User: The target is the acyl-coenzyme A thioesterase THEM4 from Carboxydothermus, possibly just one domain of it, and the binder is a nanobody.

Target: MNEEEKSPNYCFACGKDNPYGLKLEFSYINDEAVAEFTARPEHQGYNGVMHGGLIATLLDEAMAQWLSFNGVRAVTAEMSIKFKKPVPIGVPLTVKGKMIYKKRKIYEMEGYVFGPEEQILAFAVAKFWQTEGEK

Starting nanobody: QVQLVESGGGLVQPGGSLRLSCAASGFTFDDYRMYWVRQAPGKGPEWLSHMIPEFNVKKYTDSVKGRFTISRDNAKNTLYLQMNSLKPDDTAVYYCVAENPARSDRLYWGQGTQVTVSS

Here is the predicted structure of the unmutated complex.
Amino acid sequence: MNEEEKSPNYCFACGKDNPYGLKLEFSYINDEAVAEFTARPEHQGYNGVMHGGLIATLLDEAMAQWLSFNGVRAVTAEMSIKFKKPVPIGVPLTVKGKMIYKKRKIYEMEGYVFGPEEQILAFAVAKFWQTEGEK
Amino acid sequence: QVQLVESGGGLVQPGGSLRLSCAASGFTFDDYRMYWVRQAPGKGPEWLSHMIPEFNVKKYTDSVKGRFTISRDNAKNTLYLQMNSLKPDDTAVYYCVAENPARSDRLYWGQGTQVTVSS
Repeated sequence: MNEEEKSPNYCFACGKDNPYGLKLEFSYINDEAVAEFTARPEHQGYNGVMHGGLIATLLDEAMAQWLSFNGVRAVTAEMSIKFKKPVPIGVPLTVKGKMIYKKRKIYEMEGYVFGPEEQILAFAVAKFWQTEGEK
Repeated sequence: QVQLVESGGGLVQPGGSLRLSCAASGFTFDDYRMYWVRQAPGKGPEWLSHMIPEFNVKKYTDSVKGRFTISRDNAKNTLYLQMNSLKPDDTAVYYCVAENPARSDRLYWGQGTQVTVSS
């Protein structure tokens, strides 16, 4: 393993330098963090369907990206996920994160994975604890 | 096509109660964010309360917290607002609003129901 590849961009979800990462690229649009993503065969759990843990990664990163766009450094404290429908490999997805509510250092967030026809495939709510970086 | 029909408004004396209903059709009710918004004469809209899909998350503005309760019945595709301890300042048209989380630039509004609080 090449040690010089240990850059800050090694995040599995959004890191550009992680060769096994999802390489999600988020934009900030209409007070939402938004990314497009198409799962590859190596992301599957059951044949043809994205692994549930990786779906959780999409949701967590979307909510974290909203916080990052708003200058908030935080860690995920808890997350509840509804897996509403299978997430197929090879199908374009839209992943979104948005704040529901802030109380002191706790941010309540929601995240979504949408299919091509705006169908909700997975949905989460989570609490993030702010560590620093308040605006 | 999305339709929202409010009912349950009327004239009530201060201290009274009303329960508003919003019958929804034309969308997957369970998947939408739902809001109650009111607009008094000569004032801008006030977003009173909302519910987030499937996790029973309820939020209220300070002016109604403790007096109003939002709820939903997904089997009946109906949103409710229980309004207690009504004050003259609560006089307004009350709207049910639906939002598809996939299309946050699109809000669907009902026609509104009038609530009048006076002695």

Where does the nanobody sit?

Expert: It lies across strands and neighbouring loops, where the target's Tyr112, Phe114, Ile120, Phe123 and Val125 are ringed by lysines and glutamates. Numbering is sequential along each chain, without an antibody scheme. All structures and binding changes here come from a model's assessment of each variant's interface, not from measurement.

User: What do Pro53Ala in CDR2 and Pro101His in CDR3 do together? Pro53 grazes the target's Tyr112 and Phe123, and Pro101 rests on its Tyr112 and Phe114.

Expert: Predicted affinity falls sharply, so the starting design stays. The mutant has no reliable pose. Losing two prolines might loosen the loops, but neither substitution can be blamed individually.

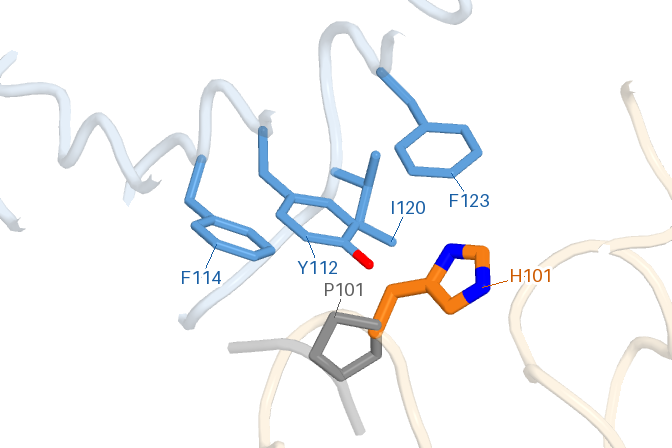
Pro101His near the target's Tyr112, Phe114 and Phe123, with the old side chain gray, the new one orange and target residues blue. In every panel, a dashed line is a polar contact in that particular model; only those that persist from model to model count as bonds in the text.

User: What about Glu99Gln with Ala102Ile, in CDR3? Glu99 brushes the target's Lys98. Ala102 touches its Phe114 and Glu118 and makes a backbone hydrogen bond to its Lys96.

Expert: This mutant ranks far lower than the start and is dropped. Its placement is uncertain, leaving no contacts to explain the result.

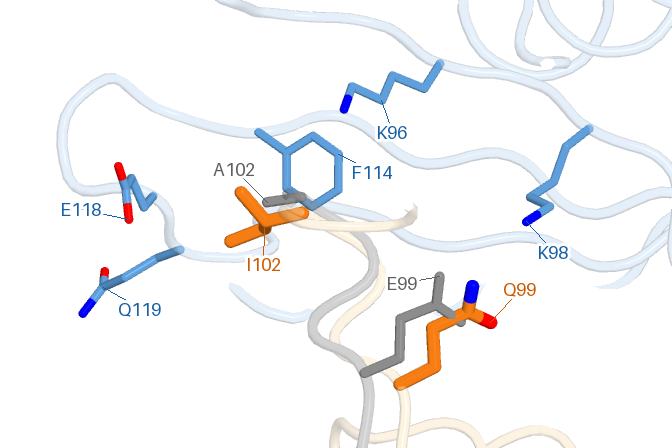
Ala102Ile and Glu99Gln with the target's Lys96, Lys98, Phe114 and Glu118.

User: In CDR2, Ile52 lies against the target's Ile100, Glu110 and Phe123. How does Ile52Val fare?

Expert: Predicted binding is improved, making this the best design so far. Valine retains only the Ile100 contact, but the binder's Arg33, Pro53 and Val57 gain packing on the target's Lys98, Tyr112 and Val125, respectively. A smaller side chain may let its neighbours settle closer.

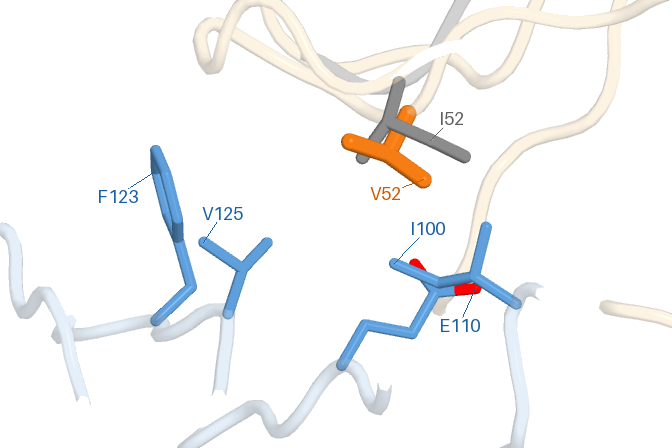
Ile52Val beside the target's Ile100, Glu110, Phe123 and Val125.

User: And Val52Pro, Ala102Phe and Ser104Pro together? Val52 touches the target's Ile100, Ala102 its Lys96, Phe114 and Glu118, and Ser104 hydrogen-bonds to its Glu32.

Expert: Predicted affinity rises, and all three are carried forward. Pro52 meets the target's Phe123, Phe102 adds its Thr94 to alanine's contacts, and Pro104 only skims the surface. Other contacts shift: the binder's Asp30 gains a backbone hydrogen bond to the target's Lys84, while its Arg33 loses the target's Glu32 and Lys98. Broader packing and stiffer loops could both contribute.

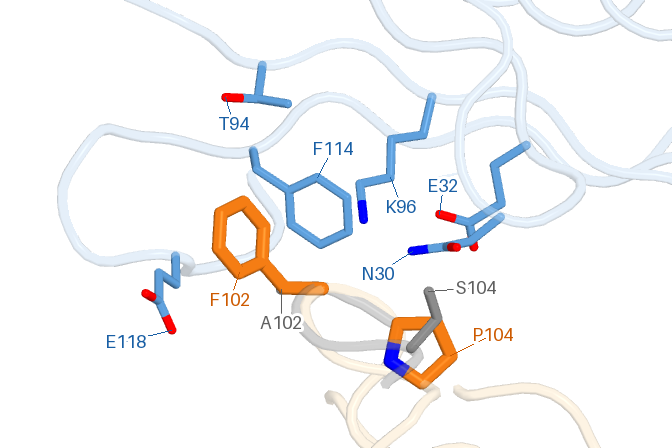
Ala102Phe and Ser104Pro with the target's Glu32, Thr94, Lys96, Phe114 and Glu118.

User: Pro52 now sits on the target's Phe123. Glu54 packs against its Lys82, Lys84 and Phe123, forming a salt bridge with Lys84. What happens with Pro52Ile and Glu54Pro?

Expert: The pair is predicted to be very damaging and is discarded. Ile52 makes only glancing contacts. Pro54 still touches the target's Lys82 and Phe123 but has no charge for Lys84, which also loses its hydrogen bond with the binder's Asp30. Weaker anchoring at that lysine is a plausible cause, as is renewed bulk at position 52.

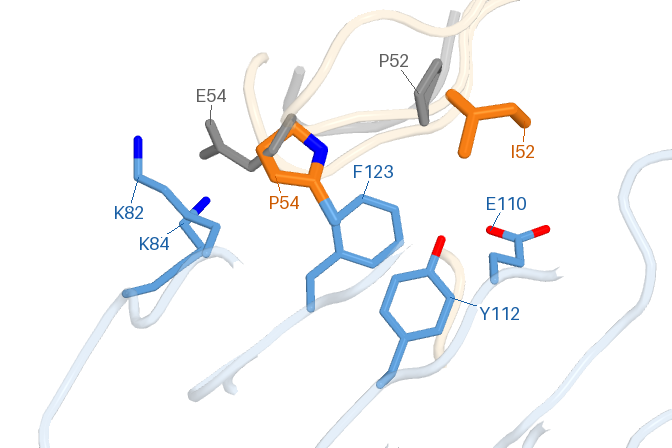
Glu54Pro and Pro52Ile near the target's Lys82, Lys84, Tyr112 and Phe123.

User: How about Val57Ile with Pro101Leu? Val57, in CDR2, has no consistent contact at this stage, and Pro101 rests on the target's Tyr112 and Phe114.

Expert: The mutant is predicted to bind better and becomes the best design so far. Ile57 reaches the target's Val125, and Leu101 covers the same two rings as proline, although the binder's Pro53 and Glu54 each lose a packing contact. Either larger side chain may bury more hydrophobic surface.

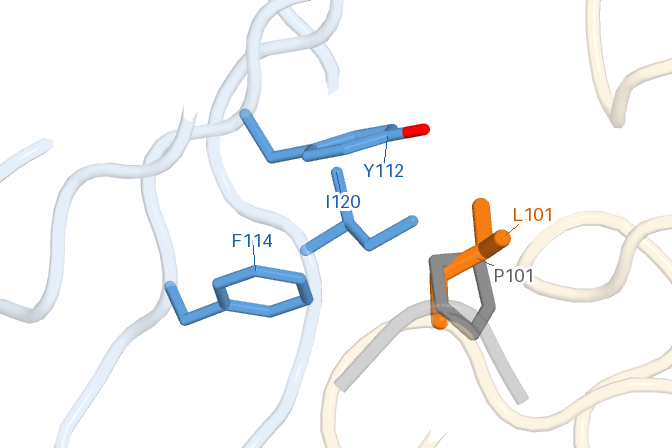
Pro101Leu beside the target's Tyr112, Phe114 and Ile120.

User: Phe102 lies against the target's Thr94, Phe114 and Glu118, with its backbone bonded to Lys96. What does Phe102Glu do?

Expert: Predicted binding is reduced, so phenylalanine stays. Glutamate preserves the backbone bond and the Phe114 and Glu118 contacts but loses Thr94. Reduced packing may be responsible, perhaps with repulsion from the target's Glu118.

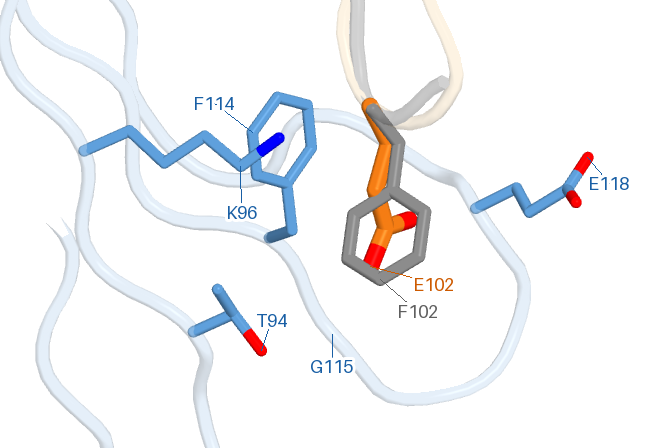
Phe102Glu among the target's Thr94, Lys96, Phe114 and Glu118.

User: And Phe102Gln, replacing the same ring with an uncharged side chain?

Expert: It too ranks lower than the best design so far and is set aside. Glutamine adds a hydrogen bond to the backbone of the target's Glu118, yet also misses Thr94. Charge alone therefore seems insufficient to explain these two results; a broad, nonpolar ring probably suits this patch better.

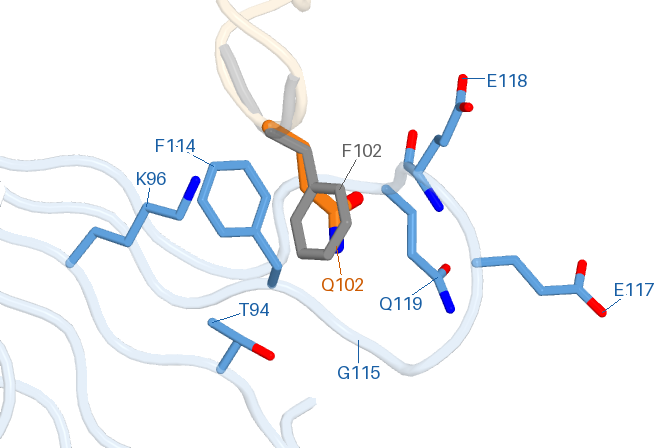
Phe102Gln among the target's Thr94, Lys96, Phe114 and Glu118.

User: What if Leu101Pro, Phe102Ala and Pro104Ser restore the original CDR3? Leu101 covers the target's Tyr112 and Phe114, Phe102 spans its Thr94, Phe114 and Glu118, and Pro104 skims its Glu32 and Lys96.

Expert: Predicted affinity falls, so the newer loop is retained. Pro101 keeps both aromatic contacts and gains a backbone hydrogen bond to the target's Lys96, but Ala102 cannot reach Thr94 and Ser104 contributes little contact. This suggests the three newer residues help collectively.

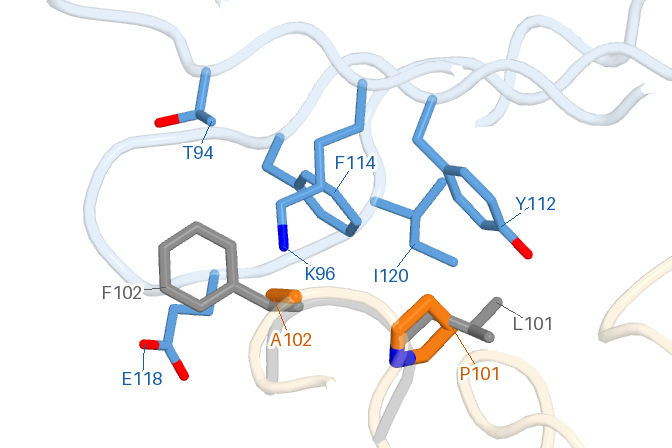
Leu101Pro and Phe102Ala with the target's Thr94, Lys96, Tyr112 and Phe114.

User: Phe55, in CDR2, contacts the target's Ser80, Ile81, Lys82, Phe123 and Val125. What comes of Phe55Leu?

Expert: The mutant is predicted to bind much worse, and Phe55 remains. Leucine holds all those contacts except Ile81, while the binder's Glu54 and Arg103 lose packing on the target's Phe123 and Glu118, respectively. Hydrophobicity alone appears insufficient, and the flat ring may be needed to seat the loop.

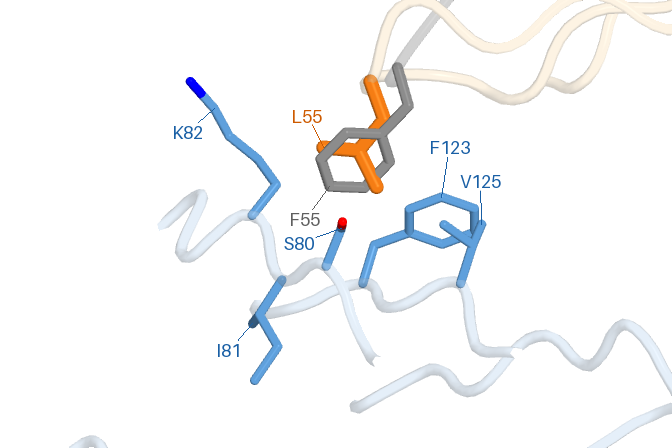
Phe55Leu against the target's Ser80, Ile81, Lys82, Phe123 and Val125.

User: What about Phe55Tyr, which adds a hydroxyl to the ring at that same site?

Expert: Predicted binding is greatly reduced, and the substitution is dropped. Tyr55 makes no consistent contact with the target. There may be no room for the hydroxyl, or no partner to compensate for burying it.

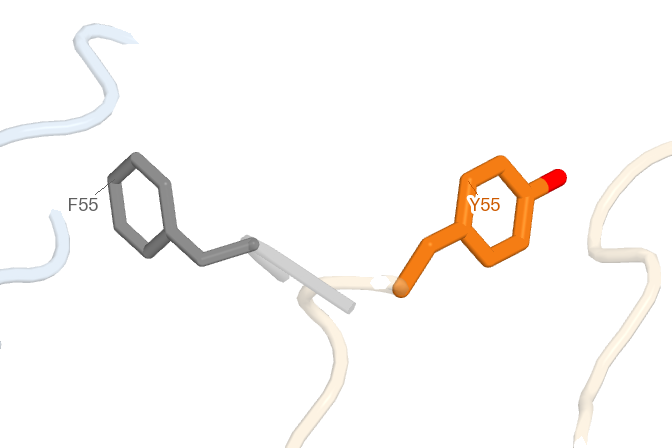
Phe55Tyr, with the old binder overlaid on the new pose and no target residue near enough to draw.

User: How do Asp31Leu, Pro53His and Leu101Val fare? Asp31, in CDR1, forms a salt bridge with the target's Lys84 and touches its Ile120. Pro53 sits on the target's Phe123, and Leu101 on its Tyr112 and Phe114.

Expert: They rank far below the best design so far and are not kept. No dependable pose emerges. Removing the charge opposite Lys84 might matter, but all three loops change at once.

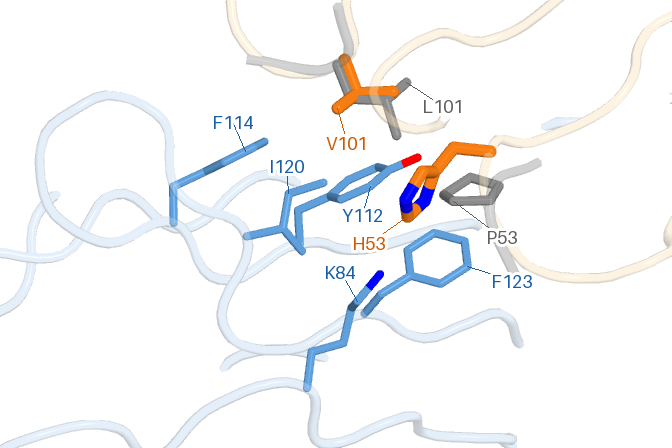
Leu101Val and Pro53His near the target's Lys84, Tyr112, Phe114 and Phe123.

User: And Glu54Asp, Phe102Ala and Arg103Thr? Glu54 pairs with the target's Lys84, Phe102 spans its Thr94, Phe114 and Glu118, and Arg103 forms a salt bridge with that Glu118.

Expert: Predicted affinity falls steeply, so none is adopted. Asp54 preserves its salt bridge, whereas Ala102 loses the target's Thr94 and Thr103 hardly reaches Glu118. The two CDR3 losses look the likelier cause, though their effects cannot be separated.

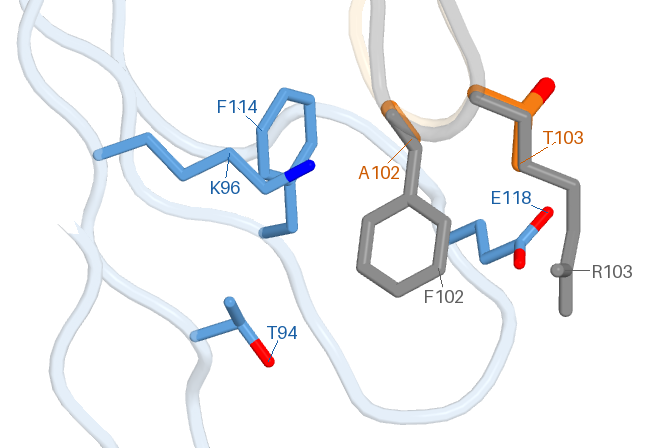
Phe102Ala and Arg103Thr with the target's Thr94, Lys96, Phe114 and Glu118.

User: What of Phe55Ile, Lys59Asp and Phe102Tyr? Phe55 occupies the site by the target's Ile81 and Phe123, Lys59 in CDR2 pairs with the target's Glu108, and Phe102 spans its Thr94, Phe114 and Glu118.

Expert: This combination is predicted to be highly damaging and is left behind. Ile55 loses the target's Ile81 and Lys82, and Asp59 trades the salt bridge for contact with its Tyr101. Tyr102 retains phenylalanine's contacts. Losing Phe55 could be enough, given the single substitutions there, and the charge reversal may add to it.

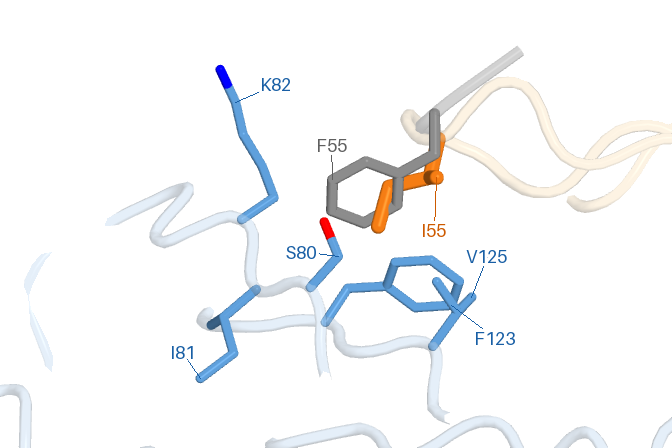
Phe55Ile against the target's Ser80, Ile81, Lys82, Phe123 and Val125.

User: What happens with Glu99Lys, Leu101Phe and Pro104Ile? Glu99 brushes the target's Lys98, Leu101 covers its Tyr112 and Phe114, and Pro104 skims its Glu32 and Lys96.

Expert: The mutant ranks far lower, leaving the best design so far in place. Without a credible pose, repulsion from the target's Lys98 or crowding at its aromatic rings is only a guess.

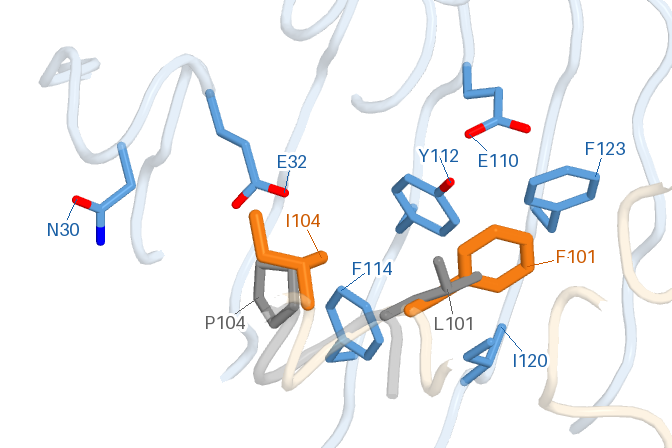
Leu101Phe and Pro104Ile near the target's Glu32, Tyr112 and Phe114.

User: Which design is best overall?

Expert: The one differing from the start by Ile52Pro, Val57Ile, Pro101Leu, Ala102Phe and Ser104Pro. It is predicted to bind far better, with a confidently modelled interface.

Final nanobody: QVQLVESGGGLVQPGGSLRLSCAASGFTFDDYRMYWVRQAPGKGPEWLSHMPPEFNIKKYTDSVKGRFTISRDNAKNTLYLQMNSLKPDDTAVYYCVAENLFRPDRLYWGQGTQVTVSS

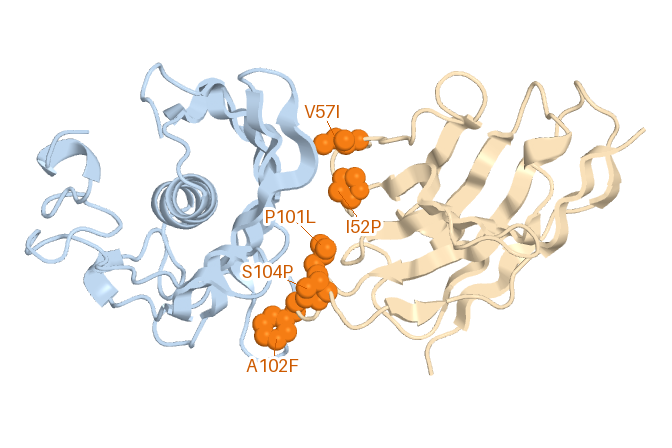
The final complex, with the target pale blue, the binder pale orange and side chains that differ from the start as orange spheres.

User: What does this target want from a binder?

Expert: The predictions favor two hydrophobic patches bordered by complementary charges. In CDR2, the clearest preference is Phe55, against the target's Ile81, Phe123 and Val125. Valine is favored over isoleucine at binder position 52, and Pro52 and Ile57 belong to improved combinations. In CDR3, Phe102 spans the target's Thr94, Phe114 and Glu118, while Leu101, never tested alone, covers its Tyr112 and Phe114.

Around these, the favored design pairs its Asp31 and Glu54 with the target's Lys84, Arg33 with Glu110, Lys59 with Glu108, and Arg103 with Glu118. The predictions argue against leucine or tyrosine at binder position 55 and glutamate or glutamine at 102. Removing the salt bridges also looks risky, though that evidence comes only from combined substitutions.